The target is an SMI1/KNR4 family protein from Planctomycetales.

Target sequence: MSITDWYIAQFRDTLGEPLRASDGIPDSENDDQLGSRRIPTALRDYYRVAGNHWLNTNHNHLRPLSALETVDGYTIFMDENQVIVQWALRNSDREQDDPIVYQGQLTNSTHEWHPERYSFSRFIIAMWRWTLTGEDPE

Starting nanobody, numbered sequentially along the chain: QVQLVEYGGGSVQAGGYLRLSCVASGSISSFDIMGWYRQAPGKERELVASITSSGSTYYADSVKGRFTISRDNAKNTVYLQMNSLKPEDTAVYYCAAATLRFMPKYYWGQGTQVTVSS

Folding the sequences together gives this model.
Amino acid sequence: MSITDWYIAQFRDTLGEPLRASDGIPDSENDDQLGSRRIPTALRDYYRVAGNHWLNTNHNHLRPLSALETVDGYTIFMDENQVIVQWALRNSDREQDDPIVYQGQLTNSTHEWHPERYSFSRFIIAMWRWTLTGEDPE
Amino acid sequence: QVQLVEYGGGSVQAGGYLRLSCVASGSISSFDIMGWYRQAPGKERELVASITSSGSTYYADSVKGRFTISRDNAKNTVYLQMNSLKPEDTAVYYCAAATLRFMPKYYWGQGTQVTVSS
Repeated sequence: MSITDWYIAQFRDTLGEPLRASDGIPDSENDDQLGSRRIPTALRDYYRVAGNHWLNTNHNHLRPLSALETVDGYTIFMDENQVIVQWALRNSDREQDDPIVYQGQLTNSTHEWHPERYSFSRFIIAMWRWTLTGEDPE
Repeated sequence: QVQLVEYGGGSVQAGGYLRLSCVASGSISSFDIMGWYRQAPGKERELVASITSSGSTYYADSVKGRFTISRDNAKNTVYLQMNSLKPEDTAVYYCAAATLRFMPKYYWGQGTQVTVSS
């Protein structure tokens, strides 16, 4: 099962209805936003199927691909609602299809990056579930 | 149940100073990060300054160099020293504390008014 197929099934279960075509961003538009930046398959596939979904900015803020930012070898893809925390993928892992997500505490100096318990694909599903229900992961 | 209580708000002329305190009902060592937010009328709440349990700090550009955040674990207190105050610093200031899980869990004070007159 591809990561894309896995996303489609998981979001249907989470929402109680299928994603709409308009919830995704076409590959040509994503490629334009990325330029020469390379990202893991799980991140790219997410924007394809759900990059326009309202949940991406309902509480926390998913960055558009054109606004991905690299800080100290980590590429930030999401800003936490209260700004104090950011989520990123570690650049040394970018050749993995579905790497571990890192959480960083905002500072004026170096971020303090700590691994989440989830790969990106599992992280984003957990984020959707939390946004809709308020339930913390186990 | 954690409670945060702010002290030190008030009115001051531009160029003046105030020191805010935030006293926690429990040990602040159980929080991964603490900070100060502010909200002016008609504006969104914004992060002003924060301090991690390891002592790393963040300051918003609008206050950098004028405000200093510090913590005293023994007194369960976080401070915000506000110098060179400007009318645009006028807002309700909220103390916040967070535990960093998958989703940060936030605890908020009730807020204290700071008014800077020109």

Every structure and every effect on binding described here is predicted by computation, not measured.

## Step 1: Pro104

Q: In the starting nanobody, the current lead, CDR3 residue Pro104 rests against the target's Glu80, Val85 and Trp87. What follows from changing Pro104 to Leu?

A: The modelled interface deteriorates, and the lead stands. Leucine keeps only Val85, although the binder's Ile33 and Thr52 pick up contacts elsewhere. Proline's compact ring probably fits this surface better and helps hold the loop's shape.

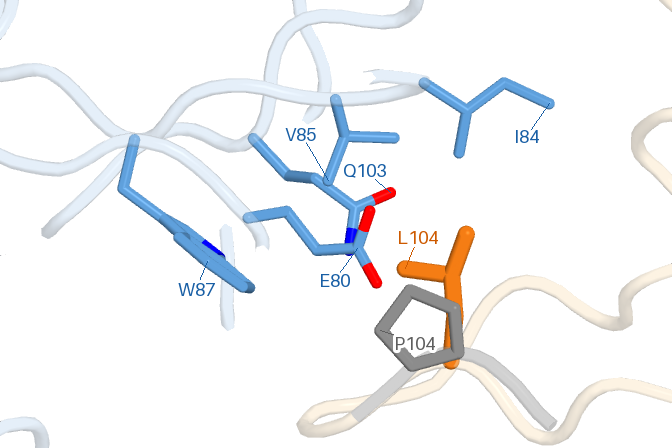
Pro104 to Leu near target Glu80, Val85 and Trp87, with the old side chain gray, the new one orange and target residues blue. Throughout, dashed lines are the polar contacts of just the one model drawn; the discussion ignores those that don't recur across predictions.

## Step 2: Ser56 and Leu100

Q: Ser56 in CDR2 touches target Thr107 and hydrogen-bonds to Glu112, while Leu100 in CDR3 lies against target Val85 and Gln105. How does Ser56 to Glu with Leu100 to Asn fare?

A: It ranks far lower and is dropped. No reliable binding arrangement emerges, so there are no new contacts to read. Glutamate might repel Glu112, and polar asparagine might suit Val85 poorly, but the effects cannot be separated.

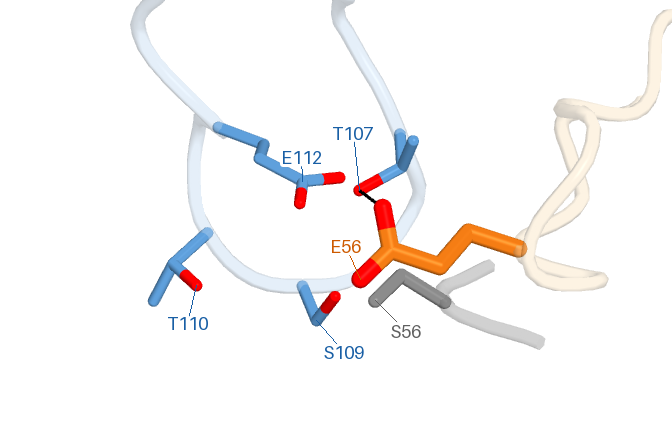
Ser56 to Glu, with target Thr107, Ser109, Thr110 and Glu112.

## Step 3: Tyr58 and Arg101

Q: Tyr58 in CDR2 lies along target Leu106, Thr107 and Asn108. Arg101 in CDR3 forms a salt bridge with target Asp136 and hydrogen-bonds to Gln103 through its backbone. What about Tyr58 to Lys with Arg101 to Gly?

A: The pair is predicted to be deleterious and is not kept. Lysine reaches the same residues as tyrosine, and glycine retains the backbone bond, but the salt bridge disappears. That loss is a plausible cause, though removing the aromatic ring may also matter.

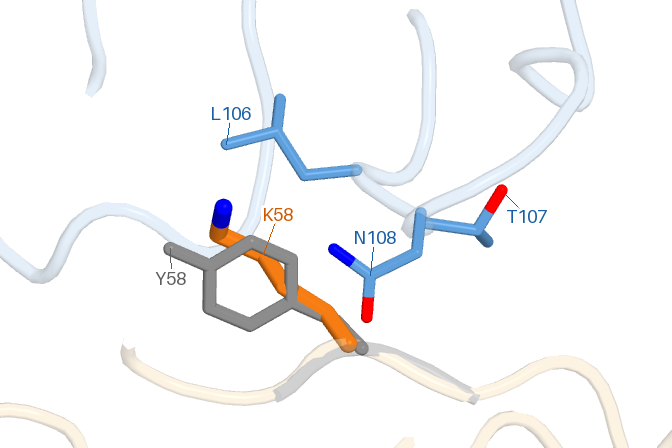
Tyr58 to Lys beside target Leu106, Thr107 and Asn108.

## Step 4: Thr57

Q: Thr57 in CDR2 shares a backbone-to-backbone hydrogen bond with target Asn108. What does Thr57 to Gln do?

A: The change is predicted to be neutral, so the lead stays. Glutamine makes the same bond, which does not involve the side chain and probably explains the tolerance.

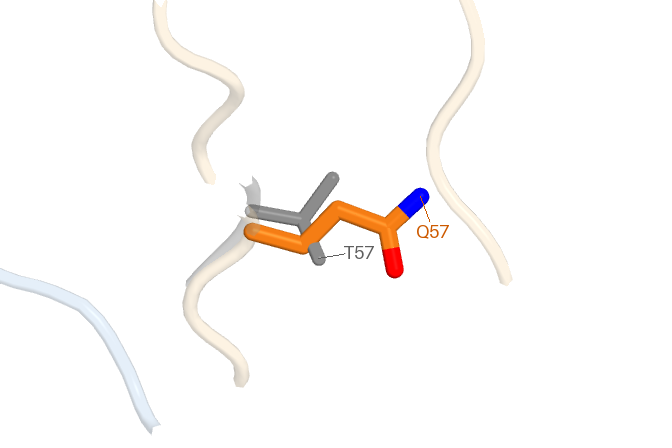
Thr57 to Gln, with no target residue close enough to be drawn.

## Step 5: Phe102

Q: Phe102 in CDR3 nestles among target Tyr118, Phe123, Ala126, Met127, Trp130 and Pro137. How does Phe102 to Leu compare?

A: It ranks lower and is discarded. Leucine no longer reaches Met127 or Trp130, and the binder's neighbouring Met103 loses target Trp87. This hydrophobic pocket seems to need the reach and flat face of an aromatic ring.

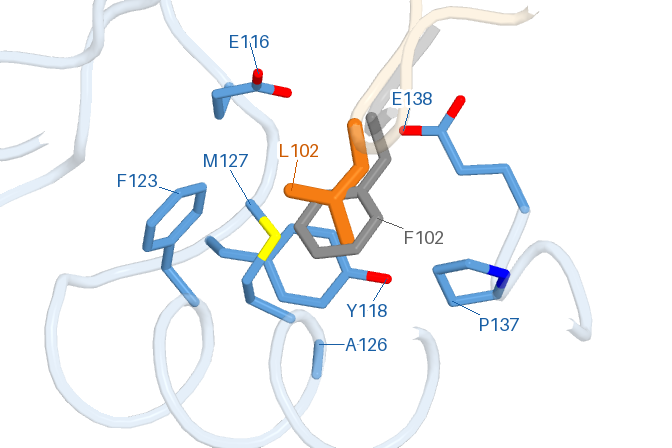
Phe102 to Leu among target residues including Tyr118, Phe123, Ala126, Met127 and Pro137.

## Step 6: Ser56 and Leu100

Q: The lead's Ser56 meets target Thr107 and Glu112, and its Leu100 meets Val85 and Gln105. What happens with Ser56 to Phe and Leu100 to Phe?

A: The ranking is about the same, and the lead remains. Phe56 gives up the hydrogen bond but lies against target Thr107, Thr110 and Glu112. Phe100 keeps leucine's partners, while the binder's Tyr106 loses target Ile84. Both sites appear to have room for a ring, with gains and losses perhaps cancelling.

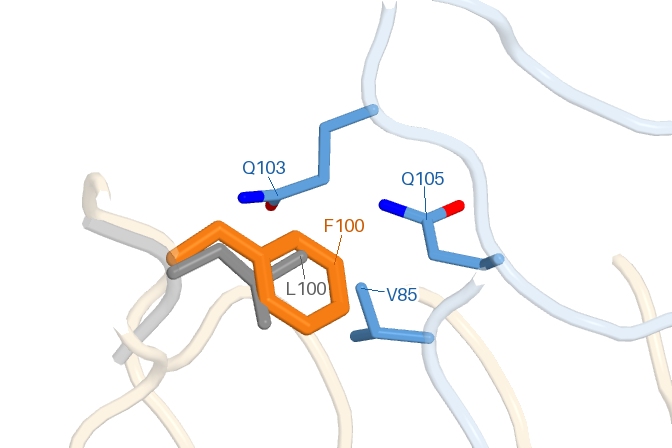
Leu100 to Phe beside target Val85, Gln103 and Gln105.

## Step 7: Tyr59

Q: The backbone of Tyr59 in CDR2 hydrogen-bonds to target Asn108. What is the effect of Tyr59 to Thr?

A: The modelled interface is about as good as before, and the change is not adopted. The backbone bond survives, and the binder's Thr52 gains a hydrogen bond to target Glu112. The tyrosine ring seems dispensable for this contact.

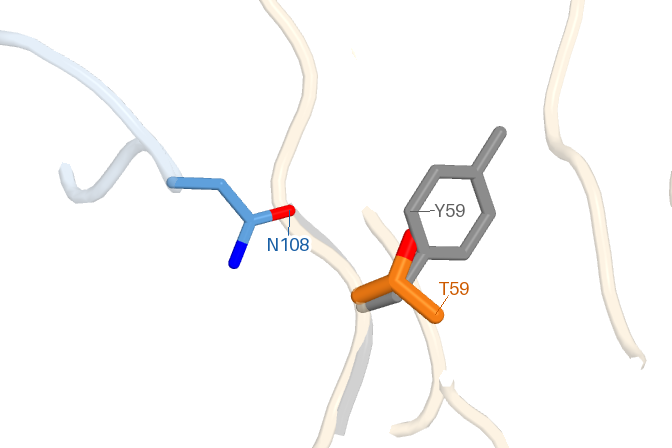
Tyr59 to Thr near target Asn108.

## Step 8: Pro104 and Tyr106

Q: Pro104 contacts target Glu80, Val85 and Trp87. Tyr106, also in CDR3, hydrogen-bonds to target Glu80 and leans on Glu80, Gln82 and Ile84. What comes of Pro104 to Gly with Tyr106 to Thr?

A: The design ranks far lower and is set aside. The prediction cannot place the binder with confidence. Glycine may loosen the loop while threonine falls short of tyrosine's partners, but neither change can be blamed alone.

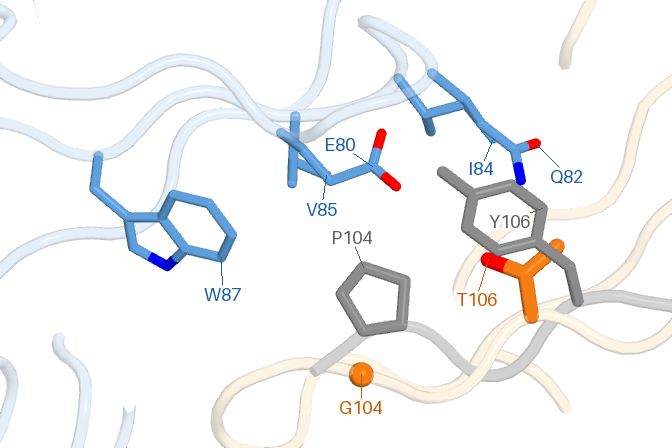
Pro104 to Gly and Tyr106 to Thr, with target Glu80, Gln82, Ile84, Val85 and Trp87.

## Step 9: Met103

Q: Met103 in CDR3 touches target Asn60, Trp87, Met127 and Trp130. How does Met103 to Ile fare?

A: The modelled interface improves, and this design becomes the current lead. Isoleucine keeps Met127 and Trp130 but gives up Asn60 and Trp87, so added contact does not explain the gain. Its stiffer side chain, branched next to the backbone, may steady the loop against the target's helical surface.

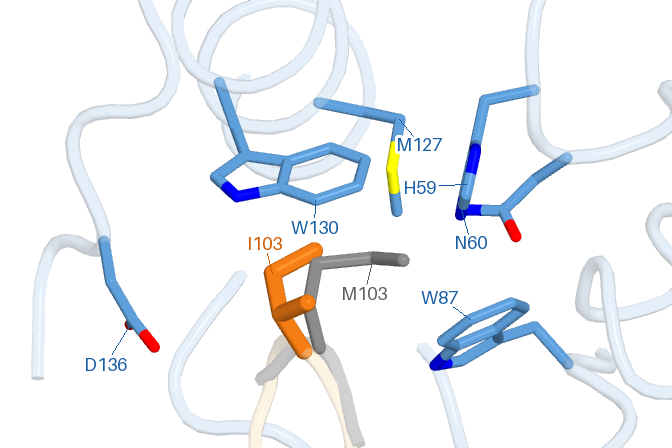
Met103 to Ile, with target residues including Asn60, Trp87, Met127 and Trp130.

## Step 10: Ile33 and Thr52

Q: Ile33 in CDR1 sits against target Ile84, and Thr52 in CDR2 against target Gln105. What follows from Ile33 to Val with Thr52 to Ser?

A: Together they are predicted to be beneficial, and both join the lead. Val33 still meets Ile84, while Ser52 only grazes Gln105. The binder's framework residues Tyr37 and Leu47 now reach target Ile84 and Val83, respectively, and Ser56 hydrogen-bonds to Thr107, although Tyr106 loses Ile84. The smaller side chains may let the surfaces settle closer, but the credit belongs to the pair.

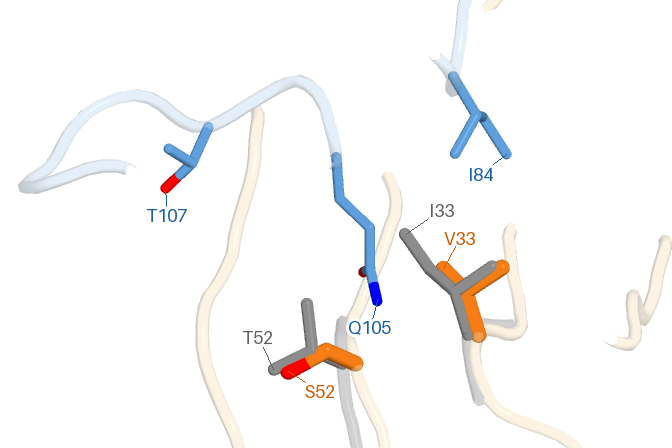
Ile33 to Val and Thr52 to Ser near target Ile84, Gln105 and Thr107.

## Step 11: Ser54 and Tyr58

Q: In the current lead, CDR2's Ser54 has no consistent target contact, while Tyr58 covers target Leu106, Thr107 and Asn108. What about Ser54 to Gly with Tyr58 to Leu?

A: The modelled interface deteriorates sharply, and neither change is kept. Gly54 makes no lasting contact either, and Leu58 misses Asn108. The binder's Ser56 and Thr57 lose their hydrogen bonds to target Thr107, with Ser56 bonding to Glu112 instead, and Leu47 loses target Val83. Removing the ring, adding glycine's flexibility, or both may shift CDR2.

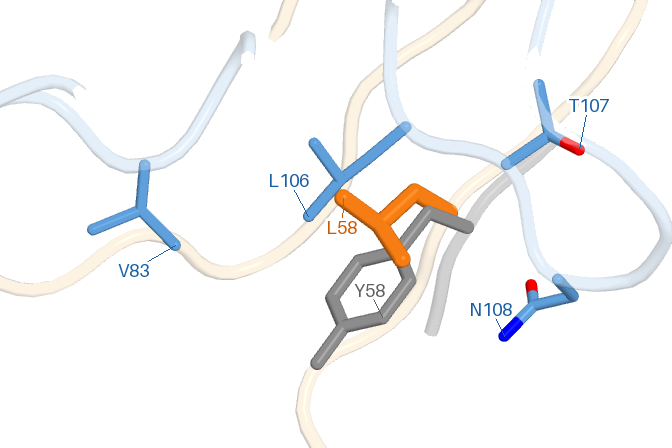
Tyr58 to Leu, with target Val83, Leu106, Thr107 and Asn108.

## Step 12: Ser56 and Arg101

Q: Ser56 now hydrogen-bonds to target Thr107, and Arg101 holds target Asp136 by a salt bridge and Gln103 by a backbone bond. How does Ser56 to Leu with Arg101 to Ile compare?

A: It ranks lower, leaving the lead in place. Leu56 touches Thr107 without the hydrogen bond, and Ile101 keeps only the backbone bond. The binder's Phe102 also loses target Glu138, and Ile103 loses Asp136. Since position 56 accepted a bulky residue in step 6, the missing arginine is the likelier cause.

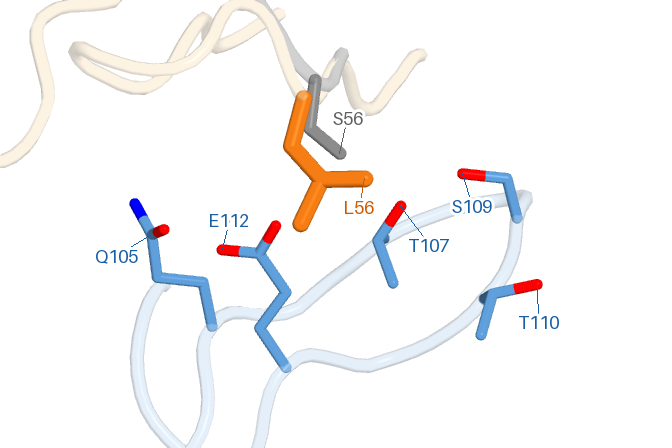
Ser56 to Leu, with target residues including Thr107 and Glu112.

## Step 13: Tyr59 and Ala98

Q: Tyr59 bonds to target Asn108 through its backbone, and Ala98 in CDR3 has no regular target partner. What do Tyr59 to Leu and Ala98 to Val do?

A: The design ranks higher and takes over as the current lead. Leu59 preserves the backbone bond, and Val98 brushes target Ile84. The binder's Arg101 adds a hydrogen bond to the backbone of target Glu138, while Leu100 lets go of Val85 and Gln105. A small shift in CDR3 may be responsible, but neither change is tested alone.

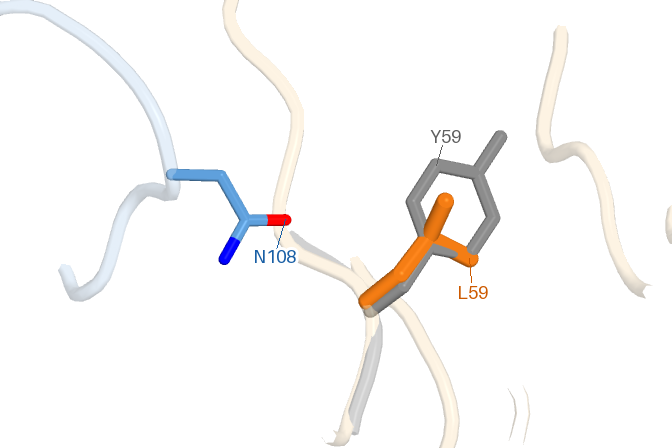
Tyr59 to Leu near target Asn108.

## Step 14: Arg101 and Pro104

Q: Arg101 now engages target Gln103, Asp136 and the Glu138 backbone, and Pro104 rests on target Val85 and Trp87. What happens with Arg101 to Lys and Pro104 to Thr?

A: The pair is predicted to be strongly deleterious and is dropped. Lysine retains only the backbone bond to Gln103, and threonine only Val85. The binder's Phe102 loses its bond to target Glu138, and Ile103 trades Met127 for Pro137. Positive charge alone may not replace arginine's longer reach and forked hydrogen-bonding tip, though losing proline probably contributes too.

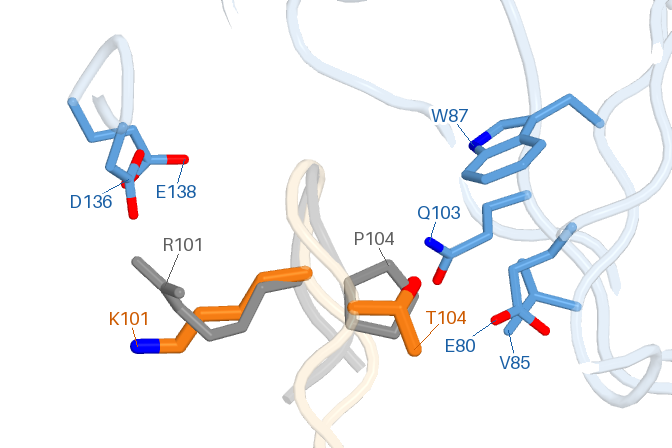
Arg101 to Lys and Pro104 to Thr, with target residues including Val85, Trp87, Asp136 and Glu138.

## Step 15: Ser50 and Ile103

Q: Ser50 in CDR2 is in faint contact with target Ile84 and Leu106, while Ile103 lies against target Met127, Trp130 and Asp136. How does Ser50 to Ile with Ile103 to Leu fare?

A: It ranks far lower, so the lead stands. Ile50 presses on Ile84 and Leu106, and Leu103 keeps Met127 and Trp130 but not Asp136. The binder's Val98 and Tyr106 gain target Ile84 as Tyr37 loses it, and Arg101 loses its bonds to Asp136 and Glu138. Extra bulk at 50 or different branching at 103 may displace CDR3, outweighing the new contacts.

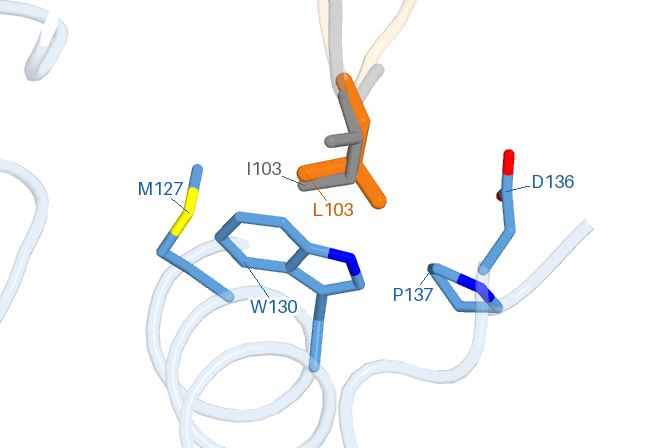
Ile103 to Leu beside target Met127, Trp130, Asp136 and Pro137.

## Step 16: Ser54 and Thr57

Q: Ser54 just skims target Glu112, and the Thr57 backbone hydrogen-bonds to target Thr107 and Asn108. What comes of Ser54 to Tyr with Thr57 to Gln?

A: The combination is predicted to be neutral and is not carried forward. Tyr54 also only skims Glu112, and Gln57 keeps the backbone bonds, much as in step 4. Neither side chain appears to do much at the interface.

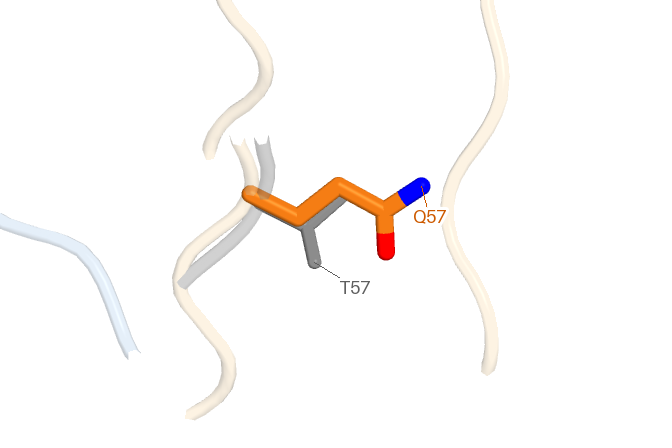
Thr57 to Gln, with no target residue near enough to show.

## Step 17: Arg101

Q: Arg101 links to target Gln103, Asp136 and Glu138. What does Arg101 to Ile do on its own?

A: The modelled interface deteriorates, and the lead is retained. Only the backbone bond to Gln103 survives at this position. As in step 12, the binder's Phe102 loses target Glu138 and Ile103 loses Asp136. This change alone is therefore enough to do harm, probably because arginine holds the target's acidic tail against CDR3.

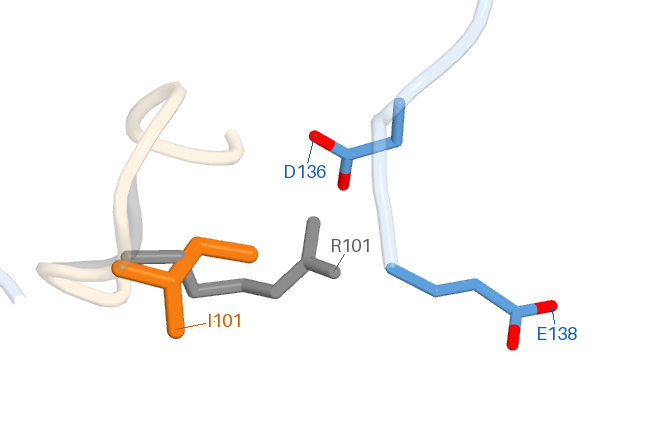
Arg101 to Ile near target Asp136 and Glu138.

## The resulting design

The best design is the lead from step 13, carrying Ile33 to Val, Thr52 to Ser, Tyr59 to Leu, Ala98 to Val and Met103 to Ile. It ranks far higher than the starting nanobody, and its interface is predicted with confidence.

Final sequence: QVQLVEYGGGSVQAGGYLRLSCVASGSISSFDVMGWYRQAPGKERELVASISSSGSTYLADSVKGRFTISRDNAKNTVYLQMNSLKPEDTAVYYCAAVTLRFIPKYYWGQGTQVTVSS

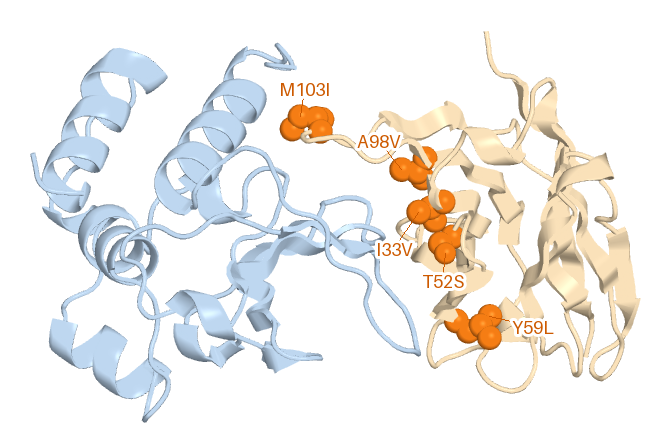
The whole final complex, with the target pale blue, the binder pale orange and side chains that differ from the start as orange spheres.

## What this target wants

The predictions favor a CDR3 with Arg101 facing the target's Asp136 and Glu138, aromatic Phe102 in the pocket around Tyr118, Phe123 and Met127, and branched Ile103 against Met127 and Trp130. They also favor rigid Pro104 over target Val85 and Trp87. The binder's Tyr106 bonds to target Glu80, while framework residues Tyr37, Arg45, Leu47 and Trp108 cover the target's Gln82 to Ile84 stretch.

In CDR2, the binder's positions 57 and 59 hold target Asn108 through their backbones and tolerate other side chains. Tyr58 looks worth keeping against target Leu106 and Thr107, though it is only replaced in pairs. Smaller residues at binder positions 33 and 52 are favored together, as are Leu59 and Val98.

The predictions argue against replacing Arg101 or Pro104 and against shrinking Phe102. With less certainty, since these come from paired changes, they discourage acidic 56 with polar 100, glycine at 54, a short side chain at 106, and bulky 50 with Leu103.